# Substitutions in a minibinder against an ImmA/IrrE family metallo-endopeptidase

The target is an ImmA/IrrE family metallo-endopeptidase from Bacillota.

Target sequence: MQWIKDTVTGLIETYGTRDIYELIDMLDIEVVKKDFQGNQKASFFRDIFQNEFIYLSSSLNKLEERFVLAHELGHAILHDYLTNEVYYSTFINKDKLEHQADCFAAELIINESDIDKPLLRDMSLDQLSCYFGVPEGLLEYRFEKQLVNV

Starting binder sequence: SARERIEKILSKDVRETLRIHIIKDLIEDLIDQIEELQELLDDDDLDADEVKEVLENIKVLIKLIIRYVEEIEESENQ

Folding the sequences together gives this model.
Amino acid sequence: MQWIKDTVTGLIETYGTRDIYELIDMLDIEVVKKDFQGNQKASFFRDIFQNEFIYLSSSLNKLEERFVLAHELGHAILHDYLTNEVYYSTFINKDKLEHQADCFAAELIINESDIDKPLLRDMSLDQLSCYFGVPEGLLEYRFEKQLVNV
Amino acid sequence: SARERIEKILSKDVRETLRIHIIKDLIEDLIDQIEELQELLDDDDLDADEVKEVLENIKVLIKLIIRYVEEIEESENQ
């Protein structure tokens, strides 16, 4: 996971922002709203001309949208070897790849310098999840790591 | 691609770290498939179709690793 953090840090330092919308625009990725069937929230697509698209569910609220976009950017950067043939191969550990994309998104969205450490200790995981727009499971991992380093 | 655009502007250390860890991640998947192959061959009820599927996965993984190594060579020459 340190390599994912290093990649995210390098991205932020290079472009001078951690705003997902600014990053996606600077990386020339187009966001297109779409009505998905079922619970699907987004998909990433690269055409034969190397144009890149994130299709985003029109049903997401703003916090969900930010996290989902950051997650899909994680796939675009960390897993660009995935093609339709590779994605369905039996060796693909989807849980591992999804966890890596989630870690990418969490490192991008959560800026510890924006929040006082005592304030973090006073918030429940529910409150932190709403505050950052990040699923509780990723917050538990992220802040457990931080508490160990105290 | 976004990864290729980022790699052109990332510091050398970060760029090399990203590529190396993608390769290492694929190598972990390859090791898992080799271990699966060994388990299938040790099974009293050998299933040739499962062995063939694992061998195909190994072929795909090796091709992916080679592609990323070739990309490292290309960027170092530019």
């Amino acid at each position: 996971m340190q390599w994912i953090k290093d990649t995210v840090t390098g991205l932020i330092e290079t472009y001078g922002t951690r705003d997902i919308y600014e990053l996606i625009d600077m990386l020339d990725i187009e966001v297109v709203k779409k009505d998905f069937q079922g619970n699907q929230k987004a998909s990433f697509f690269r055409d034969i001309f190397q144009n890149e698209f994130i299709y985003l569910s029109s049903s997401l609220n703003k916090l969900e949208e930010r996290f989902v976009l950051a997650h899909e950017l994680g796939h675009a950067i960390l897993h660009d070897y995935l093609t339709n043939e590779v994605y369905y191969s039996t060796f693909i550990n989807k849980d591992k790849l999804e966890h890596q994309a989630d870690c990418f998104a969490a490192e991008l969205i959560i800026n510890e310098s924006d929040i006082d450490k005592p304030l973090l200790r006073d918030m429940s995981l529910d409150q932190l999840s709403c505050y950052f727009g990040v699923p509780e499971g990723l917050l538990e991992y992220r802040f457990e790591k931080q508490l160990v380093n105290v | 691609s976004a990864r290729e655009r980022i790699e052109k502007i990332l510091s050398k250390d970060v760029r090399e770290t990203l590529r190396i860890h993608i390769i290492k991640d694929l190598i972990e998947d390859l090791i898992d498939q080799i271990e699966e192959l060994q388990e299938l061959l040790d099974d009293d009820d050998l299933d040739a179709d499962e062995v063939k599927e694992v061998l195909e996965n190994i072929k795909v993984l090796i091709k992916l690793i080679i592609r990323y190594v070739e990309e490292i060579e290309e960027s170092e020459n530019q």

All structures and effects on binding described here are computed predictions, not measurements.

## 1. K59I

Binder K59, in helix 3, has no stable contact with the target. With isoleucine there, predicted binding is unchanged, and the starting design remains the incumbent. I59 also makes no lasting contact, which probably explains the indifference.

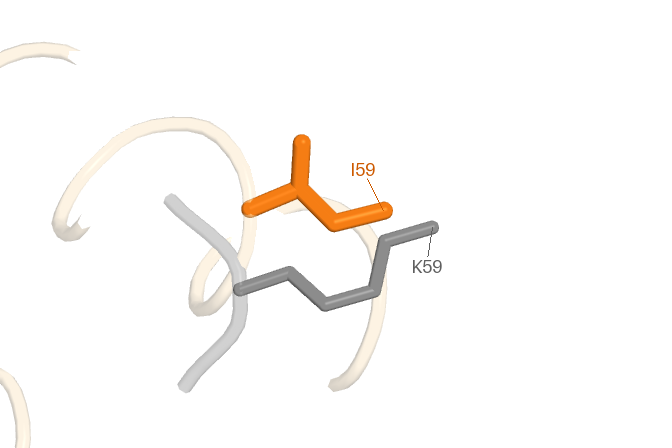
K59I, with no target residue close enough to draw; close-ups show old side chains in gray, new ones in orange and target residues in blue. The close-ups each come from a single predicted structure, whose polar contacts are dashed; the discussion ignores those that don't recur across predictions.

## 2. D25Q

In helix 2, binder D25 forms a salt bridge with target K96 and a hydrogen bond with target Q100. Glutamine leaves predicted binding about the same. It hydrogen-bonds to target Y81 and Q100, while binder E28 pairs with target K96, plausibly replacing the lost bridge.

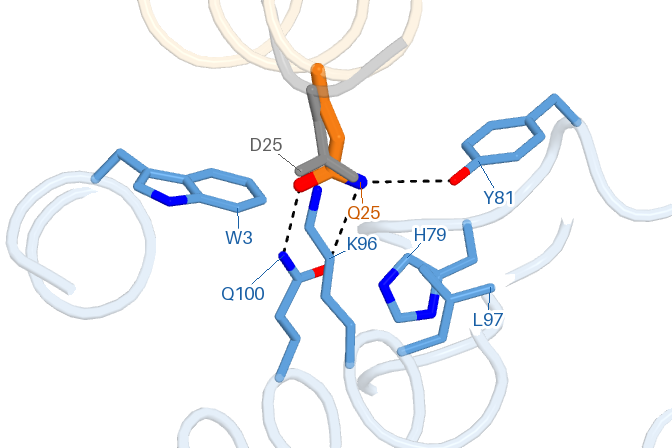
D25Q beside target Y81, K96 and Q100.

## 3. I6P, D25S, E53D

Besides D25, this candidate replaces binder I6, which rests on target L11 and I77, and binder E53, which hydrogen-bonds to target T90. Predicted binding is reduced. The binder cannot be placed reliably; proline may disrupt helix 1, but its effect is not isolated.

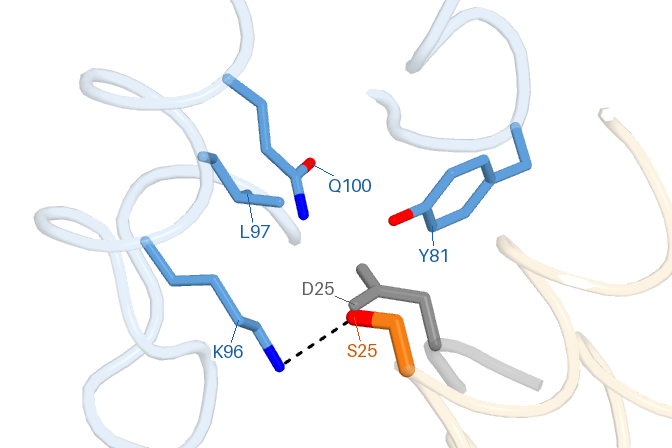
D25S with target Y81, K96 and Q100.

## 4. E53S

Here the helix 3 glutamate that touches target T90 changes alone. No change in affinity is expected. Serine loses the contact, suggesting that it contributes little.

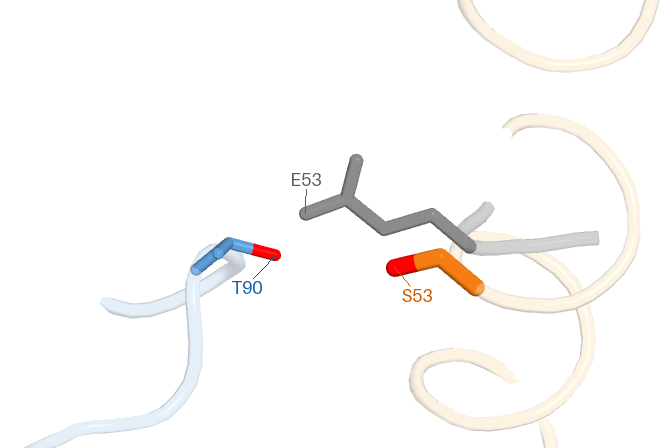
E53S near target T90.

## 5. A2G

Binder A2, early in helix 1, hydrogen-bonds through its backbone to target E52. Predicted binding holds steady with glycine. The binder shifts and its R3 loses a salt bridge to target D80, perhaps offset by new packing against target L78 and K96.

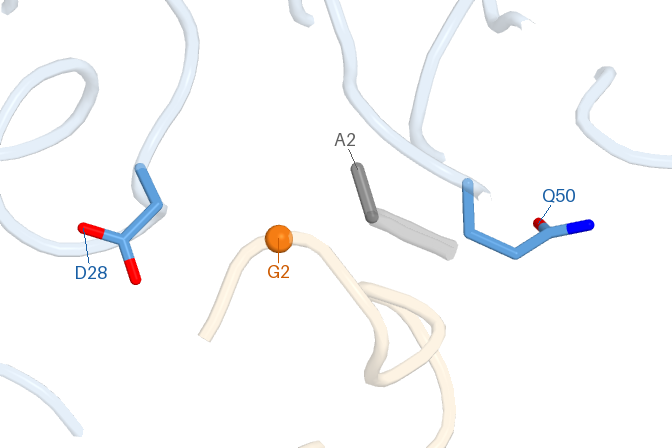
A2G near target D28 and Q50, with the old binder superimposed on the new pose.

## 6. R3K, H21I, Y68K

Each helix receives a substitution. Binder R3 contacts target I77 and D80, H21 lies against target W3, and Y68 contacts target D80 and Y81. The combination is expected to reduce affinity. Its placement is too uncertain for contacts to explain why.

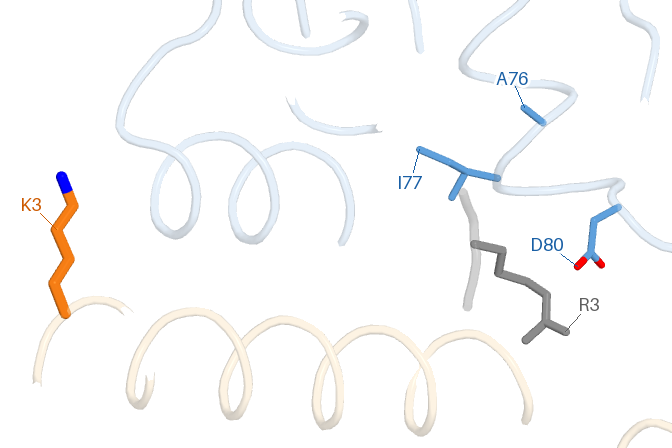
R3K with target A76, I77 and D80, the variant superimposed on the earlier pose.

## 7. I22L, L26I, N57Q

Binder I22 and L26 in helix 2 meet target Y81, while N57 in helix 3 touches target T90 and F91. Predicted binding is greatly reduced, and no dependable arrangement emerges. Even conservative substitutions alter branching or length, which may spoil a close fit.

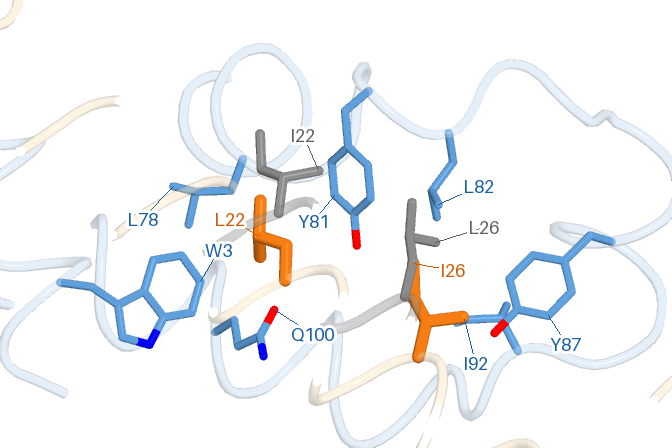
I22L and L26I among target L78, Y81 and Y87.

## 8. D25Y

The binder aspartate facing target K96 and Q100 now becomes aromatic. Predicted binding is essentially unchanged. Tyrosine lies against both residues in a shifted pose, so a negative charge appears dispensable here.

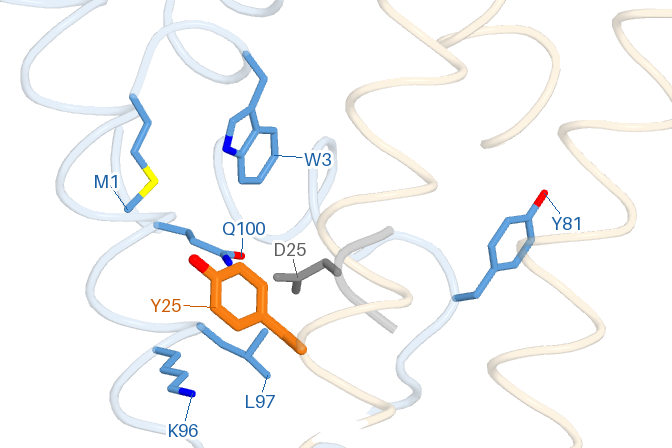
D25Y with target Y81, K96 and Q100.

## 9. R5K, I9G, L55I

In helix 1, binder R5 grazes target L27 and D28, and I9 rests on target T14 and Y15. Binder L55, in helix 3, has no stable target contact. Predicted binding is greatly improved, and this candidate becomes the incumbent.

K5 forms a salt bridge with target D28 and lies against target L27, hydrogen-bonding to its backbone. The G9 backbone hydrogen-bonds to target T14, while I55 stays out of contact. Removing the side chain at position 9 may let helix 1 settle closer and bring the lysine within reach, although no substitution can take sole credit.

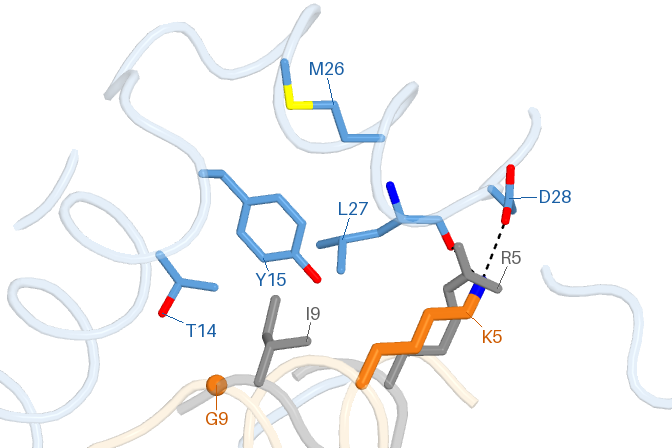
R5K and I9G with target T14, Y15, L27 and D28.

## 10. G9N, L18I, V60I

Binder G9 bonds to target T14, L18 in helix 2 touches target W3, and V60 in helix 3 touches target F91. Together, these substitutions reduce predicted binding. N9 hydrogen-bonds to target Y15 instead, I18 moves to target T7, and I60 retains target F91. Binder R3, K5 and I6 all lose contacts, suggesting that helix 1 is less well seated.

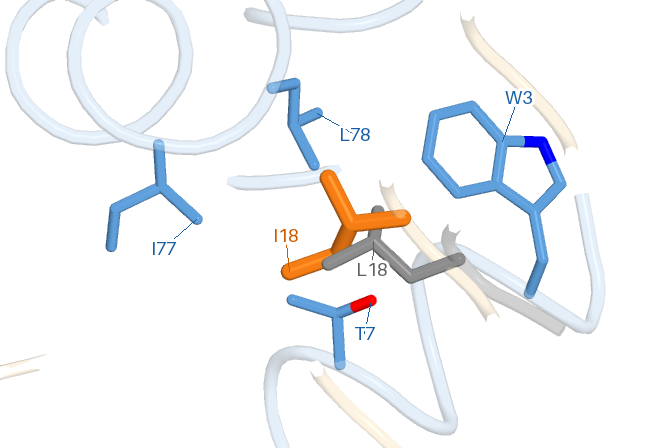
L18I with target W3, T7, I77 and L78.

## 11. L18F

The binder leucine against target W3 now changes alone. Phenylalanine is expected to enhance affinity and is carried into the new incumbent. Its ring spans target W3, T7 and I77, probably filling this largely nonpolar patch better than leucine. Elsewhere, binder N57 and V60 gain contacts with target Y87.

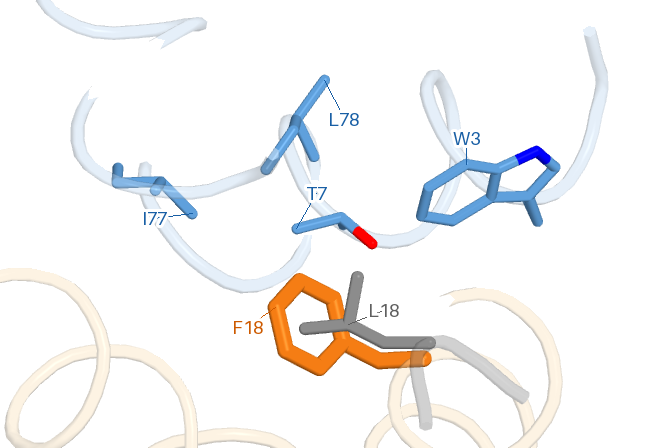
L18F with target W3, T7, I77 and L78.

## 12. I6L

In the incumbent, I6 nestles among target L11, Y15, L27 and I77. Leucine leaves predicted binding unchanged and is not adopted. It retains target L11 and I77, which may be enough for an aliphatic residue of this size.

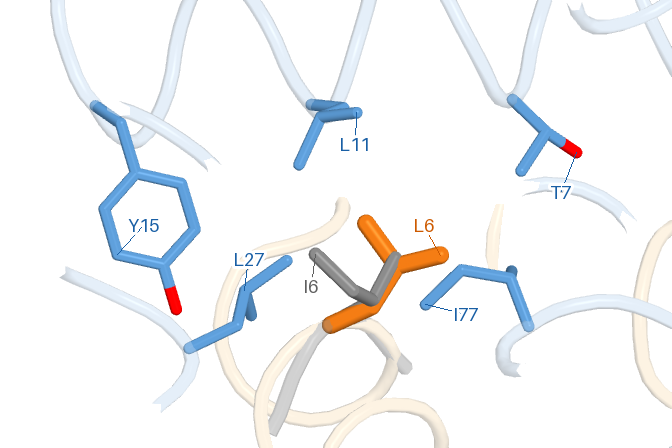
I6L among target L11, Y15, L27 and I77.

## 13. G9V

This substitution adds a branched side chain where the binder backbone bonds to target T14. Predicted binding is reduced. Valine touches target T14 and Y15, but the pose shifts, and both that backbone bond and the bond from binder K5 to target L27 disappear. Close approach seems to matter more here than added packing.

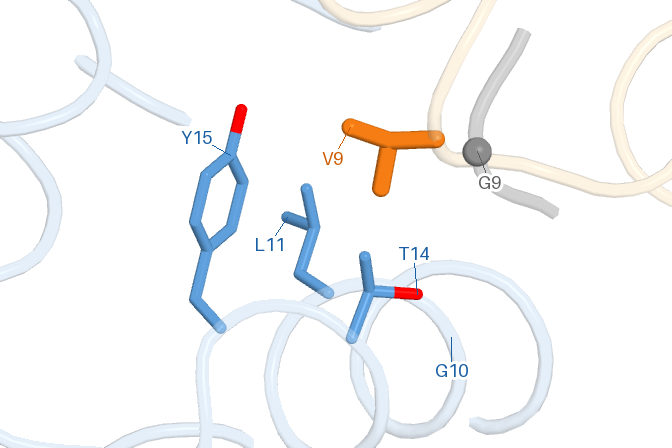
G9V beside target G10, L11, T14 and Y15.

## 14. S1H, I6Y, I22H

The binder's terminal S1 brushes target R46, E52 and D80, I6 occupies the patch around target L11, and I22 meets target L78 and Y81. A large reduction in affinity is expected.

H1 has no stable contact. Y6 leaves target L11 and Y15 and hydrogen-bonds to target E52, while H22 bonds to the backbone of target L78. The new hydrogen bonds may fail to repay the cost of putting polar groups on nonpolar surfaces.

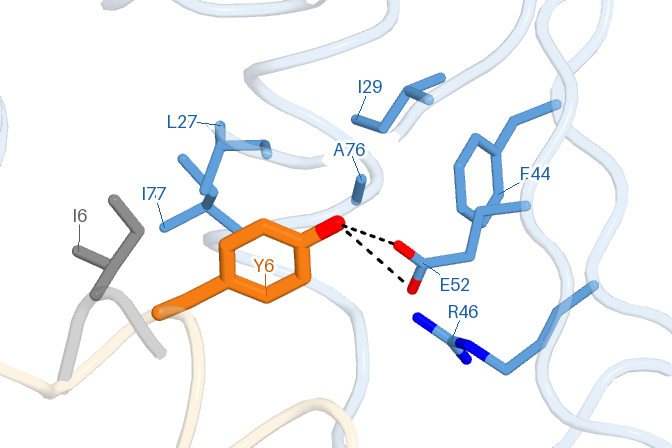
I6Y with target L27, E52, A76 and I77.

## 15. L26A

Binder L26 leans on target Y81 from helix 2. Trimming it leaves predicted binding much as it was, and the incumbent stays. Alanine still touches target Y81, to which binder D29 gains a hydrogen bond, so bulk seems unnecessary here.

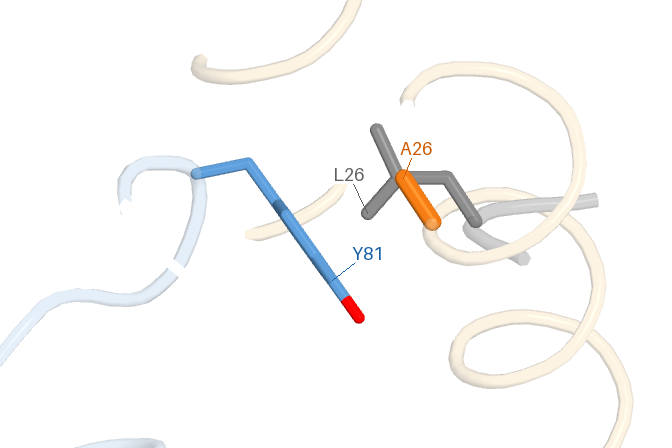
L26A beside target Y81.

## 16. I6F, N57Q, L61Q

Binder I6 adjoins target L11 and I77. In helix 3, N57 hydrogen-bonds to target Y87 and, like L61, touches target F91. Predicted binding falls sharply.

In a shifted pose, F6 loses target Y15 and L27, Q57 loses the hydrogen bond, and Q61 has no lasting contact. Crowding at helix 1 and lost hydrophobic packing at helix 3 could both contribute.

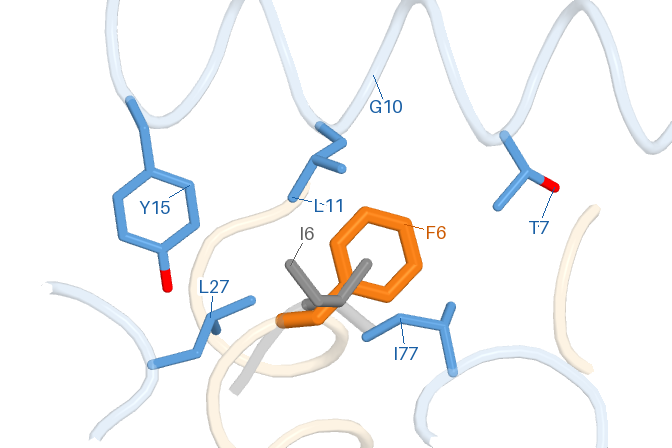
I6F with target T7, L11, Y15, L27 and I77.

## 17. A2L, R3K, L26N

Binder A2 touches target L27, I29 and E52, R3 lies on target I77 and pairs with target D80, and L26 meets target Y81. This candidate is expected to reduce affinity greatly.

L2 adds contacts with target A76 and I77, but K3 loses the salt bridge, N26 only skims target Y81, and binder I6 and F18 lose some packing. The bridge was also lost with A2G at no apparent cost, so its loss alone may not explain this result.

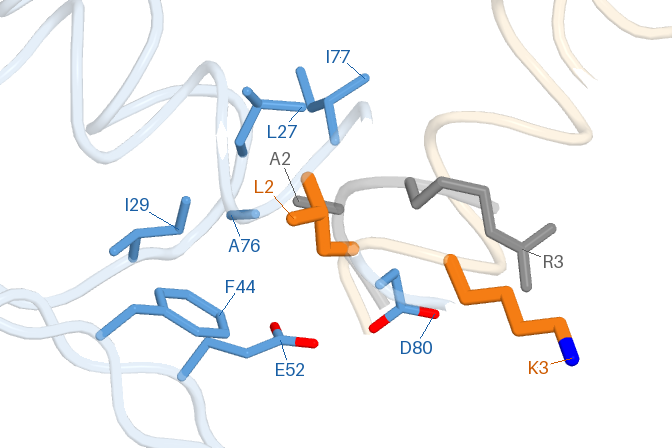
A2L and R3K with target L27, I29, I77 and D80.

## 18. I22L, E53Y, E56F

Binder I22 sits against target L78 and Y81, while E53 and E56 in helix 3 scarcely reach target Y87. Predicted binding is greatly reduced.

L22 keeps the same partners, Y53 hydrogen-bonds to target T90, and F56 makes no stable contact. These local changes do not explain the drop, though contacts lost elsewhere with target Y87 and I92 may contribute.

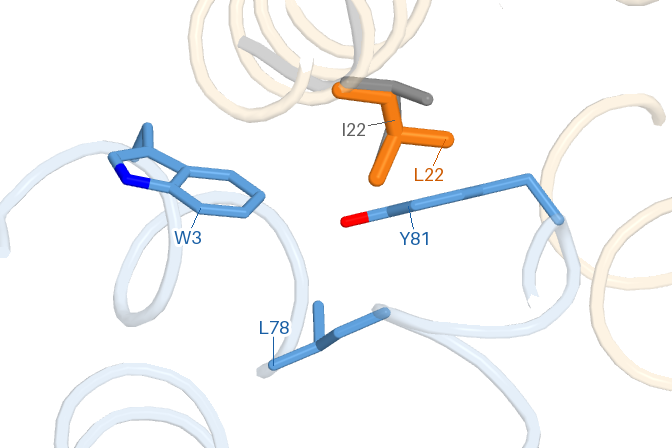
I22L with target W3, L78 and Y81.

## The final design and what the target favors

The best design is candidate 11, carrying R5K, I9G, L18F and L55I. Its predicted binding is greatly improved over the start, and its interface is modelled with confidence.

Final binder sequence: SAREKIEKGLSKDVRETFRIHIIKDLIEDLIDQIEELQELLDDDDLDADEVKEVIENIKVLIKLIIRYVEEIEESENQ

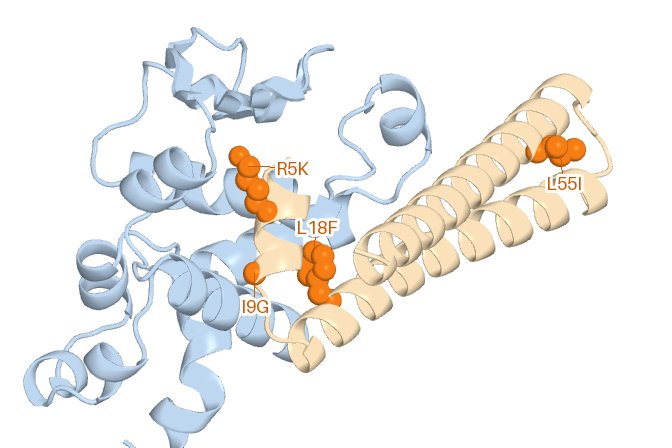
The final complex, with the target pale blue, the binder pale orange and side chains that differ from the start as orange spheres.

In binder helix 1, the predictions favor glycine at 9 beside target T14, and isoleucine or leucine at 6 against target L11 and I77. Binder R3 and K5 supply positive charges for target D80 and D28, respectively. In helix 2, they favor phenylalanine at 18 across target W3, T7 and I77, the only gain traced to a single substitution. Binder I22 covers target L78 and Y81, and acidic E28 and D29 pair with target K96. Helix 3 presents polar N57 and aliphatic V60, L61 and L64 to the aromatic patch of target Y87, Y88 and F91.

Binder positions 25, 53 and 59 tolerate the single substitutions tried, as do 2 and 26 when made smaller. The predictions argue against adding a side chain at 9. More tentatively, because the evidence comes from combined substitutions, they disfavor proline or aromatic rings at 6 and the replacement of R3, I22 or N57, even by close chemical relatives.